# Mutating a nanobody against the transposase subunit TnsA

The starting design was a 124-residue nanobody modelled against a largely helical face of TnsA, the endonuclease subunit of a heteromeric transposase from Pseudomonas. All structures and binding effects described here were computed, not measured.

Target sequence: MINKTPAPLTMPARKIGIKSRSVTGIVPKLGHYESTLERDFMEIIRFEGGFTSFTPQPLKIEFRGKSREVEGYTPDGLIHFSEGSDARKPLLFEIKHREDFRKDWRKLIPKFRAAKKYCASVGWEFMVLTEKEIRTPYLTNIKFLWPYKNAALDQAVAEVIINKLDQLRRTTVSSLLESMAVDQNKRAHLIAPMWTLVAIGKIRCNLNAPLTMKSEIWLDGE

Starting nanobody: DVQLVESGGGLVQPGGSLRLSCAYSGSISNIDLVDWYRQAPGKERELVAGIFNFFGDVADSTNYADSVKGRFTISRDSAKNTVYLQMNSLKPEDTAVYYCNAFSFESSSDDDYWGQGTQVTVSS

The two are predicted to dock like this:
């Protein structure tokens, strides 16, 4: 149950040194996989955009574990989203490998319960994310598309591609390119602009399946 | 709330087998983990085995204390709201009161739920 309260904007961010908050630092051997997995999650968030802030290690939640001692738990991060078309709750998250969770569930579950209760009280969402939620074909596709997202895009070329796709409605990448040019060299010059249009969201495709030249593409409204 | 009832204990010879049951009732669609603990006279309560499904996976996850690994098997029948502990190759040192313990991520209570226990005695 999500309890929407007029939560104060003053939810305490943990005091941090700017130098100690980098998620791009050296990955130690012991924390290698968790840091690598956290980096993969950050790539997904960075690609999608639509957030206003990311705060690593944002706050400490006190809870009572299986022992009678009060313990502290600091989740991995907090994301606030833009107010635009998706009024999504702030996301407090923890990144954990399934194997580590399987080894330590008795210590982890009480602190996750405390985090979920805290989030409900302030109108946030709490999630635990593992390699099964993060390392998917979607992640592979985002990594493929990322270079195109930052590439320069000739607007005249983009309009021609979009207009042709609008005429075809729903087609494959290869069929679109074949319909636009008979010459192989001209088709090759259209590949990067086409993927750029996918990367910036102007052309839709199923990002949960591996992207190929046979992938179906369409425009919004299909 | 959740109530737990253990059953299936008894007297058995070394090398024998027993199956313990932990039946749970109440608002239990959200039971995320069930543990079996045991306590021998004069000793502290110790974990024996656990079963959980935090992520909503098709299959439950399990773990076991080293002293029972390979001899005990924990399982769940969700249709019967029951967790089982199959105990094979029993030894005199397995003699104890066995308790089931349950935890719900979605519970309104912060406390674990405990059963009253069932006695297992392994003796010739």
């Amino acid at each position: 149950m999500i309890n929407k309260t007029p939560a104060p904007l003053t939810m305490p961010a943990r005091k941090i040194g700017i130098k100690s908050r980098s998620v791009t630092g050296i990955v130690p051997k012991l924390g290698h996989y968790e840091s690598t997995l956290e980096r993969d999650f950050m790539e997904i968030i960075r690609f999608e955009g639509g957030f206003t802030s990311f705060t690593p290690q944002p706050l400490k939640i006190e809870f009572r574990g299986k022992s009678r001692e009060v313990e502290g738990y600091t989740p991995d991060g907090l994301i606030h989203f833009s107010e635009g078309s998706d009024a999504r709750k702030p996301l407090l998250f923890e990144i954990k490998h399934r194997e580590d969770f399987r080894k330590d569930w008795r210590k982890l579950i009480p602190k996750f319960r405390a985090a979920k209760k805290y989030c409900a009280s302030v109108g946030w969402e709490f999630m635990v994310l593992t390699e099964k939620e993060i390392r998917t074909p979607y992640l592979t596709n985002i990594k493929f598309l990322w270079p195109y997202k930052n590439a320069a895009l000739d607007q005249a070329v983009a309009e021609v591609i979009i207009n042709k796709l609008d005429q075809l409605r729903r087609t494959t990448v290869s069929s679109l390119l074949e319909s636009m040019a008979v010459d192989q060299n001209k088709r090759a010059h259209l590949i990067a602009p086409m993927w750029t249009l996918v990367a910036i969201g102007k052309i839709r495709c199923n990002l949960n399946a591996p992207l190929t030249m046979k992938s179906e593409i369409w425009l919004d409204g299909e | 709330d959740v109530q737990l009832v253990e059953s299936g204990g008894g007297l058995v010879q070394p090398g024998g087998s027993l199956r313990l049951s932990c039946a749970y009732s109440g608002s239990i669609s959200n039971i995320d983990l069930v543990d079996w603990y045991r306590q021998a006279p004069g000793k502290e309560r110790e974990l024996v085995a656990g079963i959980f499904n935090f992520f909503g996976d098709v299959a439950d996850s399990t773990n076991y204390a080293d002293s029972v690994k390979g001899r005990f098997t924990i399982s769940r029948d969700s249709a019967k709201n029951t967790v089982y502990l199959q105990m094979n190759s029993l030894k005199p040192e397995d003699t104890a009161v066995y308790y089931c313990n349950a935890f719900s991520f979605e519970s309104s209570s912060d406390d674990d739920y405990w059963g009253q226990g069932t006695q297992v005695t392994v003796s010739s």

Numbering is sequential along each chain and follows no antibody scheme. In CDR1, Leu33 lay against target Trp105 and Ile109, and Asp35 formed a salt bridge with target Arg106. In CDR2, Phe52, Phe54 and Phe55 covered a patch around target Phe101, while Asp57 paired with target Arg98. CDR3 laid Phe103 and Phe105 along target Ile109, Phe112, Arg113 and Lys116, with its Glu106 and Asp110 reaching target Lys116 and Lys117, respectively.

Each variant was made from, and compared with, the best design so far, called the parent sequence.

## 1. Leu33Phe/Asp35Ser/Asp112Glu

Following Leu33Phe/Asp35Ser/Asp112Glu, the complex was predicted to be less stable, and the starting design was retained. The variant could not be placed reliably, so its contacts were unknown. Losing the charge that paired with target Arg106, or crowding target Trp105 and Ile109 with a ring, could have been responsible. Binder Asp112 had made no consistent contact.

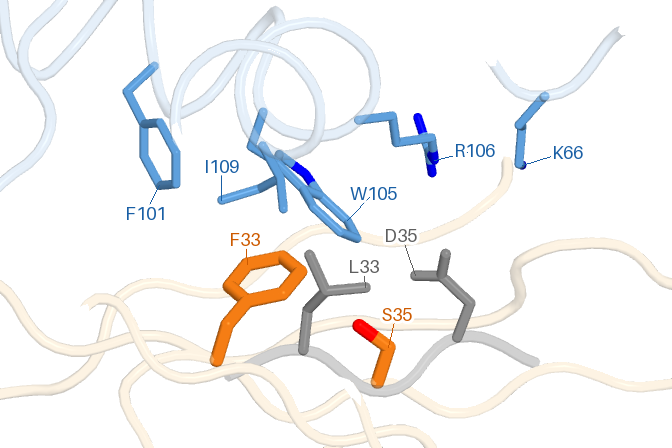
Leu33Phe and Asp35Ser near target Trp105, Arg106 and Ile109, with old side chains gray, new ones orange and target residues blue. In every panel, a dashed line is a polar contact in that particular model; the text counts only contacts that most of the models share.

## 2. Ile51Thr/Asp110Glu

For Ile51Thr/Asp110Glu, predicted binding showed a large gain, and this variant became the parent sequence. Binder position 51 only grazed target Trp105 with either side chain. In CDR3, Asp110's salt bridge to target Lys117 gave way to the longer Glu110 lying against target Lys117 and Ala120. The nanobody also shifted, bringing its Phe54 against target Arg98 and Thr130, while its Phe55 traded much of its packing for a backbone hydrogen bond to that arginine. I suspect this reseating mattered more than any single contact.

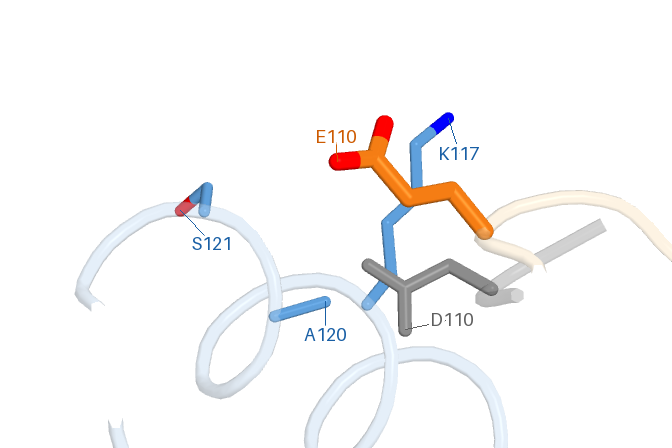
Asp110Glu beside target Lys117, Ala120 and Ser121, with the old binder laid onto the new pose.

## 3. Ser107Trp/Glu110Ile

As I read it, Ser107Trp/Glu110Ile was a large loss for predicted binding, and it was dropped. In CDR3, Trp107 kept the backbone hydrogen bond to target Lys116, but Ile110 no longer rested on target Lys117 and Ala120. The pose moved, separating binder Phe103 from target Ile109 and binder Phe105 from target Val128. Extra hydrophobic bulk in this polar stretch may have unseated the neighbouring rings.

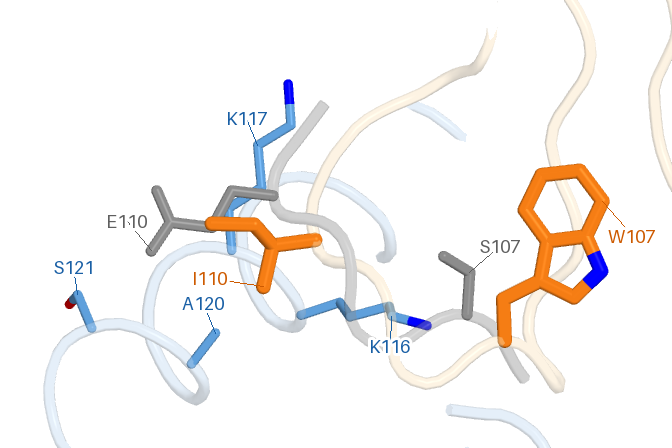
Ser107Trp and Glu110Ile beside target Lys116, Lys117 and Ala120.

## 4. Gly56Glu/Asp57Tyr/Ser104Leu

With Gly56Glu/Asp57Tyr/Ser104Leu, the modelled complex was far less stable, and the parent sequence stood. In the parent's CDR2, Gly56 made a backbone hydrogen bond to target Lys132 and Asp57 paired with target Arg102; Ser104 in CDR3 only brushed target Lys116. No dependable pose emerged for the variant. Removing the aspartate's charge or the glycine's backbone freedom was a plausible cause.

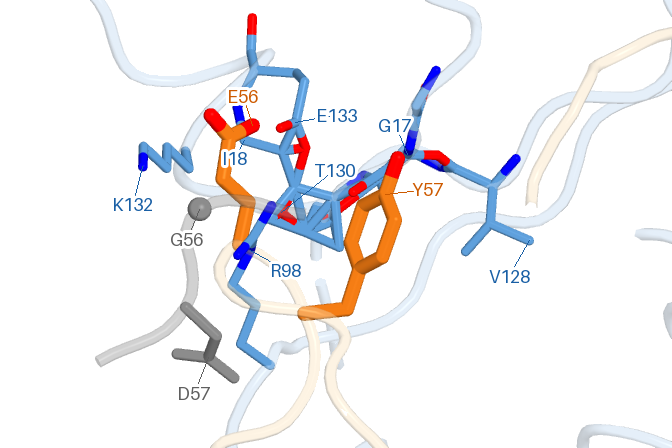
Gly56Glu and Asp57Tyr near target Arg98, Lys132 and Glu133, with the variant laid onto the earlier design's pose.

## 5. Thr51Ile/Phe54Tyr/Phe55Lys

For Thr51Ile/Phe54Tyr/Phe55Lys, computed binding was a gain over the parent sequence, and all three CDR2 mutations were carried forward. Tyr54 kept the ring's contacts with target Arg98, Phe101, Val128 and Thr130. It added a hydrogen bond to the target backbone at Val128, as its new hydroxyl allowed, and a backbone hydrogen bond to target Arg98.

Lys55 only skirted target Arg98 and Glu133, and the restored Ile51 remained peripheral. Elsewhere, binder Asp57, Val58 and Phe105 gained packing against target Arg98, Arg102 and Phe126, respectively. Tyrosine seemed the likeliest contributor, although it was not tested alone.

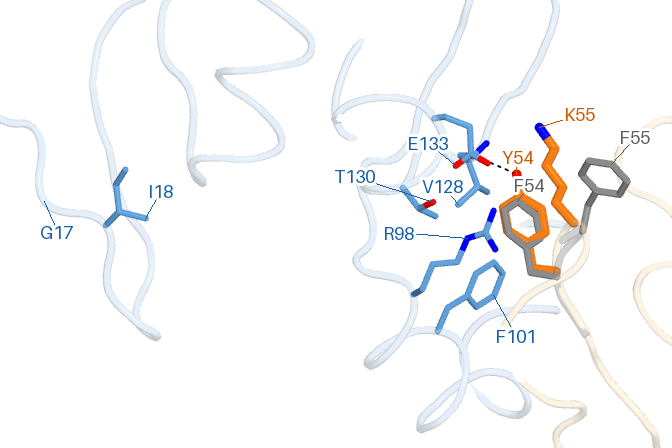
Phe54Tyr and Phe55Lys among target Arg98, Phe101, Val128, Thr130 and Glu133.

## 6. Asn30Tyr/Val58Thr/Glu110Ala

To my eye, Asn30Tyr/Val58Thr/Glu110Ala was a non-event for predicted binding, and it was not kept. Position 30 in CDR1 had no lasting contact either way, and binder Thr58 sat more loosely against target Arg102 than valine had. Binder Ala110 leaned on target Lys117 in place of Ala120, suggesting that glutamate itself was dispensable there.

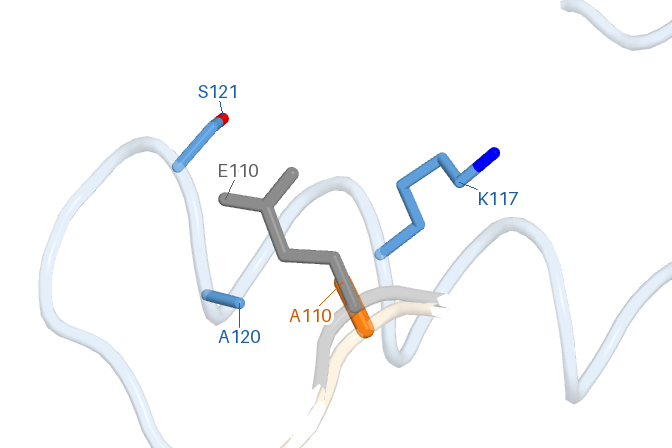
Glu110Ala beside target Lys117, Ala120 and Ser121.

## 7. Val58Gly/Glu110Ser

After Val58Gly/Glu110Ser, the complex was predicted to be about as stable, leaving the parent sequence unchanged. Binder Gly58 lost touch with target Arg102, and Ser110, like alanine, settled against target Lys117. Binder Asp57 lost some packing, while binder Lys55 gained a salt bridge to target Glu133, perhaps in compensation. Neither replaced side chain appeared essential.

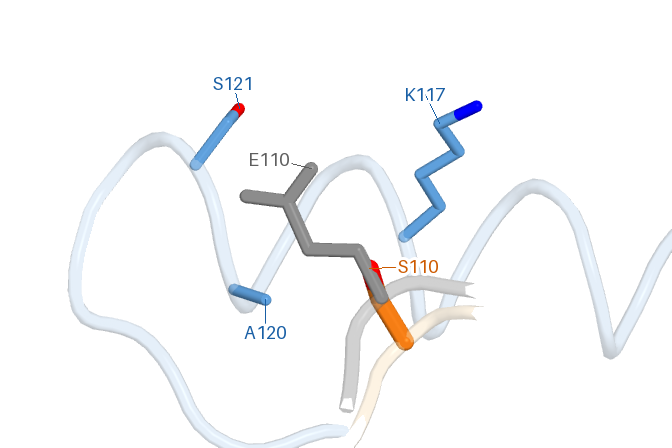
Glu110Ser next to target Lys117, Ala120 and Ser121.

## 8. Ile51Gln/Ser109Met/Asp112Gly

Predicted binding for Ile51Gln/Ser109Met/Asp112Gly came out roughly level with the parent sequence, which was retained. Binder Gln51 stayed marginal. In CDR3, Met109 lost the backbone hydrogen bond to target Lys116, and Gly112 gave up the salt bridge to target Arg113. New backbone hydrogen bonds to those same residues, from binder Phe105 and Glu110, may have offset the losses.

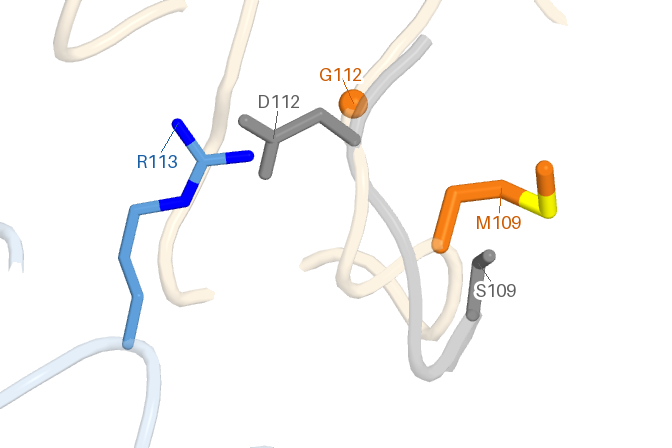
Asp112Gly and Ser109Met with target Arg113.

## 9. Phe52Trp/Asp57Glu/Ser107Glu

I read Phe52Trp/Asp57Glu/Ser107Glu as a loss for modelled binding, and it went no further. Binder Trp52 and Glu107 kept their predecessors' contacts. Glu57 still paired with target Arg98 and Arg102 but no longer lay against the latter, and binder Tyr54 lost its packing with target Val128. The larger side chains may have disturbed the fit of CDR2.

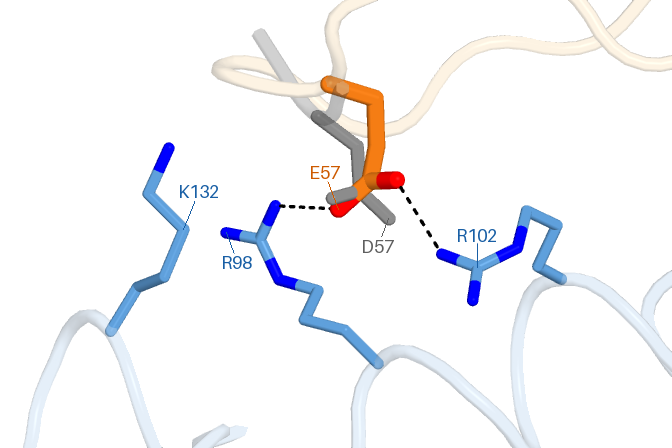
Asp57Glu near target Arg98, Arg102 and Lys132.

## 10. Phe52Tyr/Tyr54Leu

Following Phe52Tyr/Tyr54Leu, the predicted complex was far less stable, and both mutations were discarded. Binder Tyr52 still covered target Phe101, Trp105 and Ile109. Leu54 reached target Arg98 and Phe101 but lost target Val128 and Thr130, along with the tyrosine's hydrogen bonds. That pointed to a need for the ring's reach at binder position 54, though placing a hydroxyl in the hydrophobic site at 52 might also have been costly.

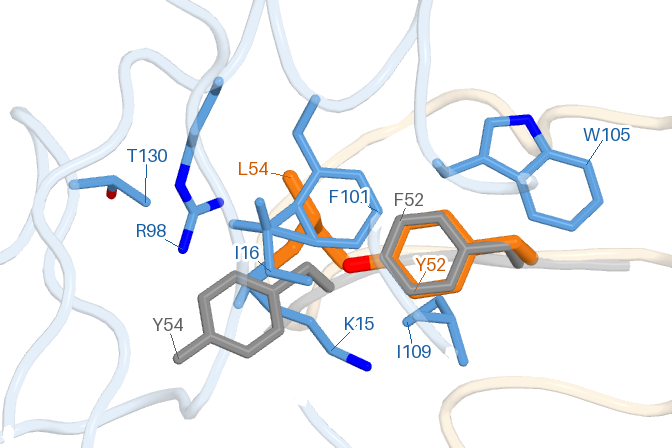
Tyr54Leu and Phe52Tyr among target Arg98, Phe101, Trp105, Ile109 and Thr130.

## 11. Val58Asp/Phe103Gln/Ser107Asp

For Val58Asp/Phe103Gln/Ser107Asp, computed binding fell below that of the parent sequence, which stayed. Binder Asp58 gained a salt bridge to target Lys132, while Asp107 lost the backbone hydrogen bond to target Lys116. In CDR3, Gln103 hydrogen-bonded to target Arg113 but gave up the ring's contacts with target Ile109 and Lys116, and binder Phe105 withdrew from target Phe126 and Val128. The new polar contacts apparently did not repay the lost packing.

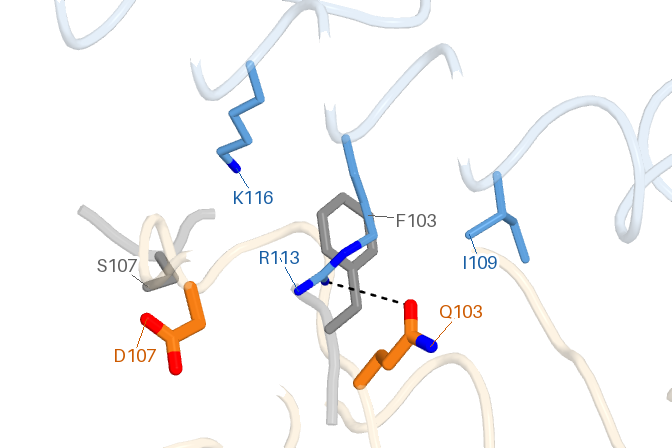
Phe103Gln and Ser107Asp beside target Ile109, Arg113 and Lys116.

## 12. Gly50Ser/Ala59Thr

As I see it, Gly50Ser/Ala59Thr made little difference to predicted binding, and it was not adopted. In CDR2, Ser50 made fuller contact with target Trp105, while Thr59 stayed at the fringe of target Arg102. Target Arg106 lost its salt bridge to binder Asp35, and its hydrogen bond to framework Asn63 gave way to packing. These changes may have roughly cancelled.

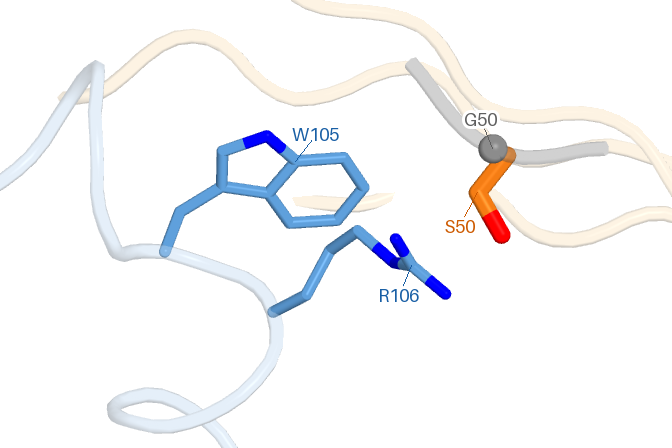
Gly50Ser beside target Trp105 and Arg106.

## 13. Gly50Asp/Ala59Asp/Phe105Trp

With Gly50Asp/Ala59Asp/Phe105Trp, the computed complex was less stable, and the parent sequence remained. Binder Asp50 and Asp59 behaved much like the preceding serine and threonine, with the same rearrangement around target Arg106. The binder's new Trp105 kept target Phe112, Phe126 and Val128 and gained Lys116, but left target Phe101 and Ile109. The larger ring may have fitted less well, although the added charges could also have contributed.

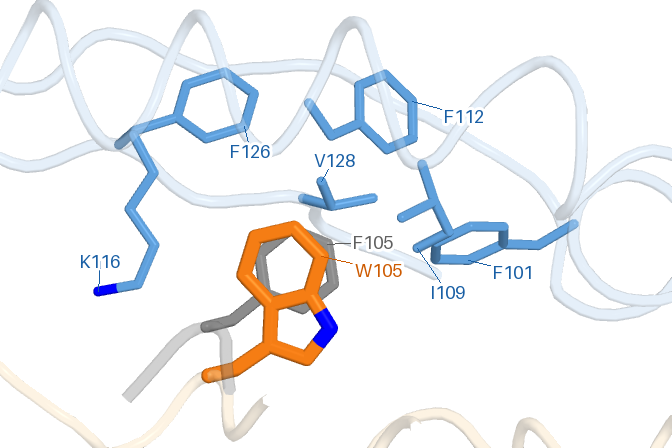
Binder Phe105Trp among target Phe101, Ile109, Phe112, Lys116, Phe126 and Val128.

## 14. Asp35Thr/Phe52Trp/Phe105Tyr

Predicted binding for Asp35Thr/Phe52Trp/Phe105Tyr showed a large loss, and the variant was dropped. Binder Thr35 could not replace the salt bridge to target Arg106, Tyr105 lost target Phe126, and Trp52 kept the same neighbours. That salt bridge had disappeared without evident penalty in variant 12, so it was an incomplete explanation. Extra bulk and polarity in the hydrophobic centre may have added to the cost.

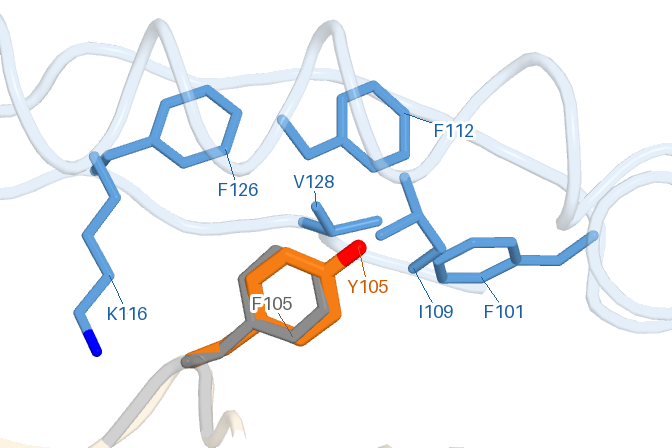
Binder Phe105Tyr among target Phe101, Ile109, Phe112, Phe126 and Val128.

## 15. Phe52Met/Phe105Gly

To my mind, Phe52Met/Phe105Gly was a heavy loss for modelled binding, and neither mutation was kept. Binder Met52 still reached target Phe101, Trp105 and Ile109. Gly105 made no steady contact where phenylalanine had engaged target Phe101, Ile109, Phe112, Phe126 and Val128, and binder Ser109 and Glu110 lost contacts too. Vacating that hydrophobic site was the most likely cause.

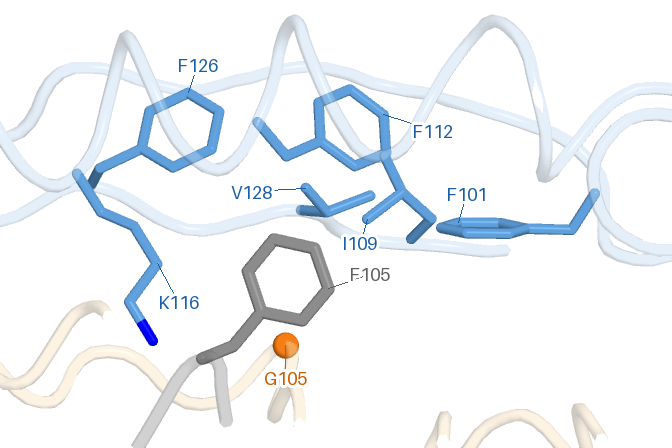
Binder Phe105Gly with target Phe101, Ile109, Phe112, Phe126 and Val128.

## 16. Ser107Asp/Ser109Arg

Following Ser107Asp/Ser109Arg, the complex was predicted to be about equally stable, and the parent sequence stood. Both CDR3 positions kept their backbone hydrogen bonds to target Lys116, contacts that need no particular side chain. Asp107 added a salt bridge to that lysine, while binder Phe103 slipped off target Ile109, with no net benefit.

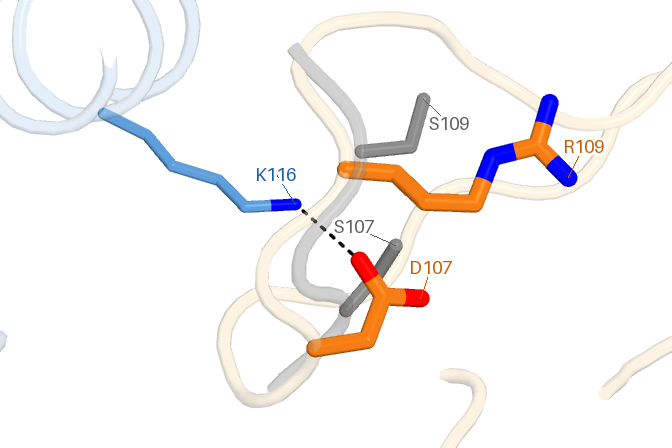
Ser107Asp and Ser109Arg beside target Lys116.

## The final design and what the target favors

The best design was variant 5, predicted to bind far better than the start and modelled with a confident interface. Because position 51 had reverted, its net mutations were Phe54Tyr/Phe55Lys/Asp110Glu.

Final nanobody: DVQLVESGGGLVQPGGSLRLSCAYSGSISNIDLVDWYRQAPGKERELVAGIFNYKGDVADSTNYADSVKGRFTISRDSAKNTVYLQMNSLKPEDTAVYYCNAFSFESSSEDDYWGQGTQVTVSS

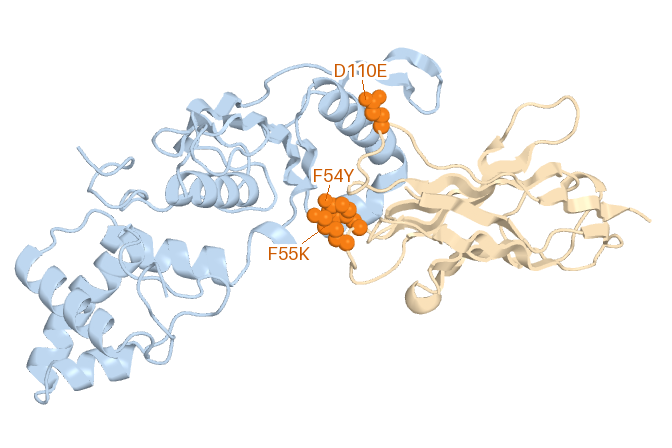
The whole final complex, with the target pale blue, the binder pale orange and side chains that differ from the start as orange spheres.

The predictions favored an aromatic core over the target's hydrophobic patch. Binder Phe52 covered target Phe101, Trp105 and Ile109, helped by binder Leu33; Phe103 lay along target Ile109, Arg113 and Lys116; and Phe105 extended to target Phe112, Phe126 and Val128. At binder position 54, tyrosine combined ring packing with a hydrogen bond to the target backbone.

Around that core, binder Asp35 met target Arg106 and binder Asp57 met target Arg98 and Arg102. Every variant replacing either fared worse, though individual salt bridges could come and go with little effect. Binder positions 51, 58 and 109 tolerated varied side chains, and 110 accepted glutamate, alanine or serine.

Since mutations always came in groups, the cautions remain inferences. The predictions favored keeping the binder's phenylalanines at 52, 103 and 105, avoiding a shorter aliphatic residue at 54, and avoiding bulky hydrophobic residues together at 107 and 110.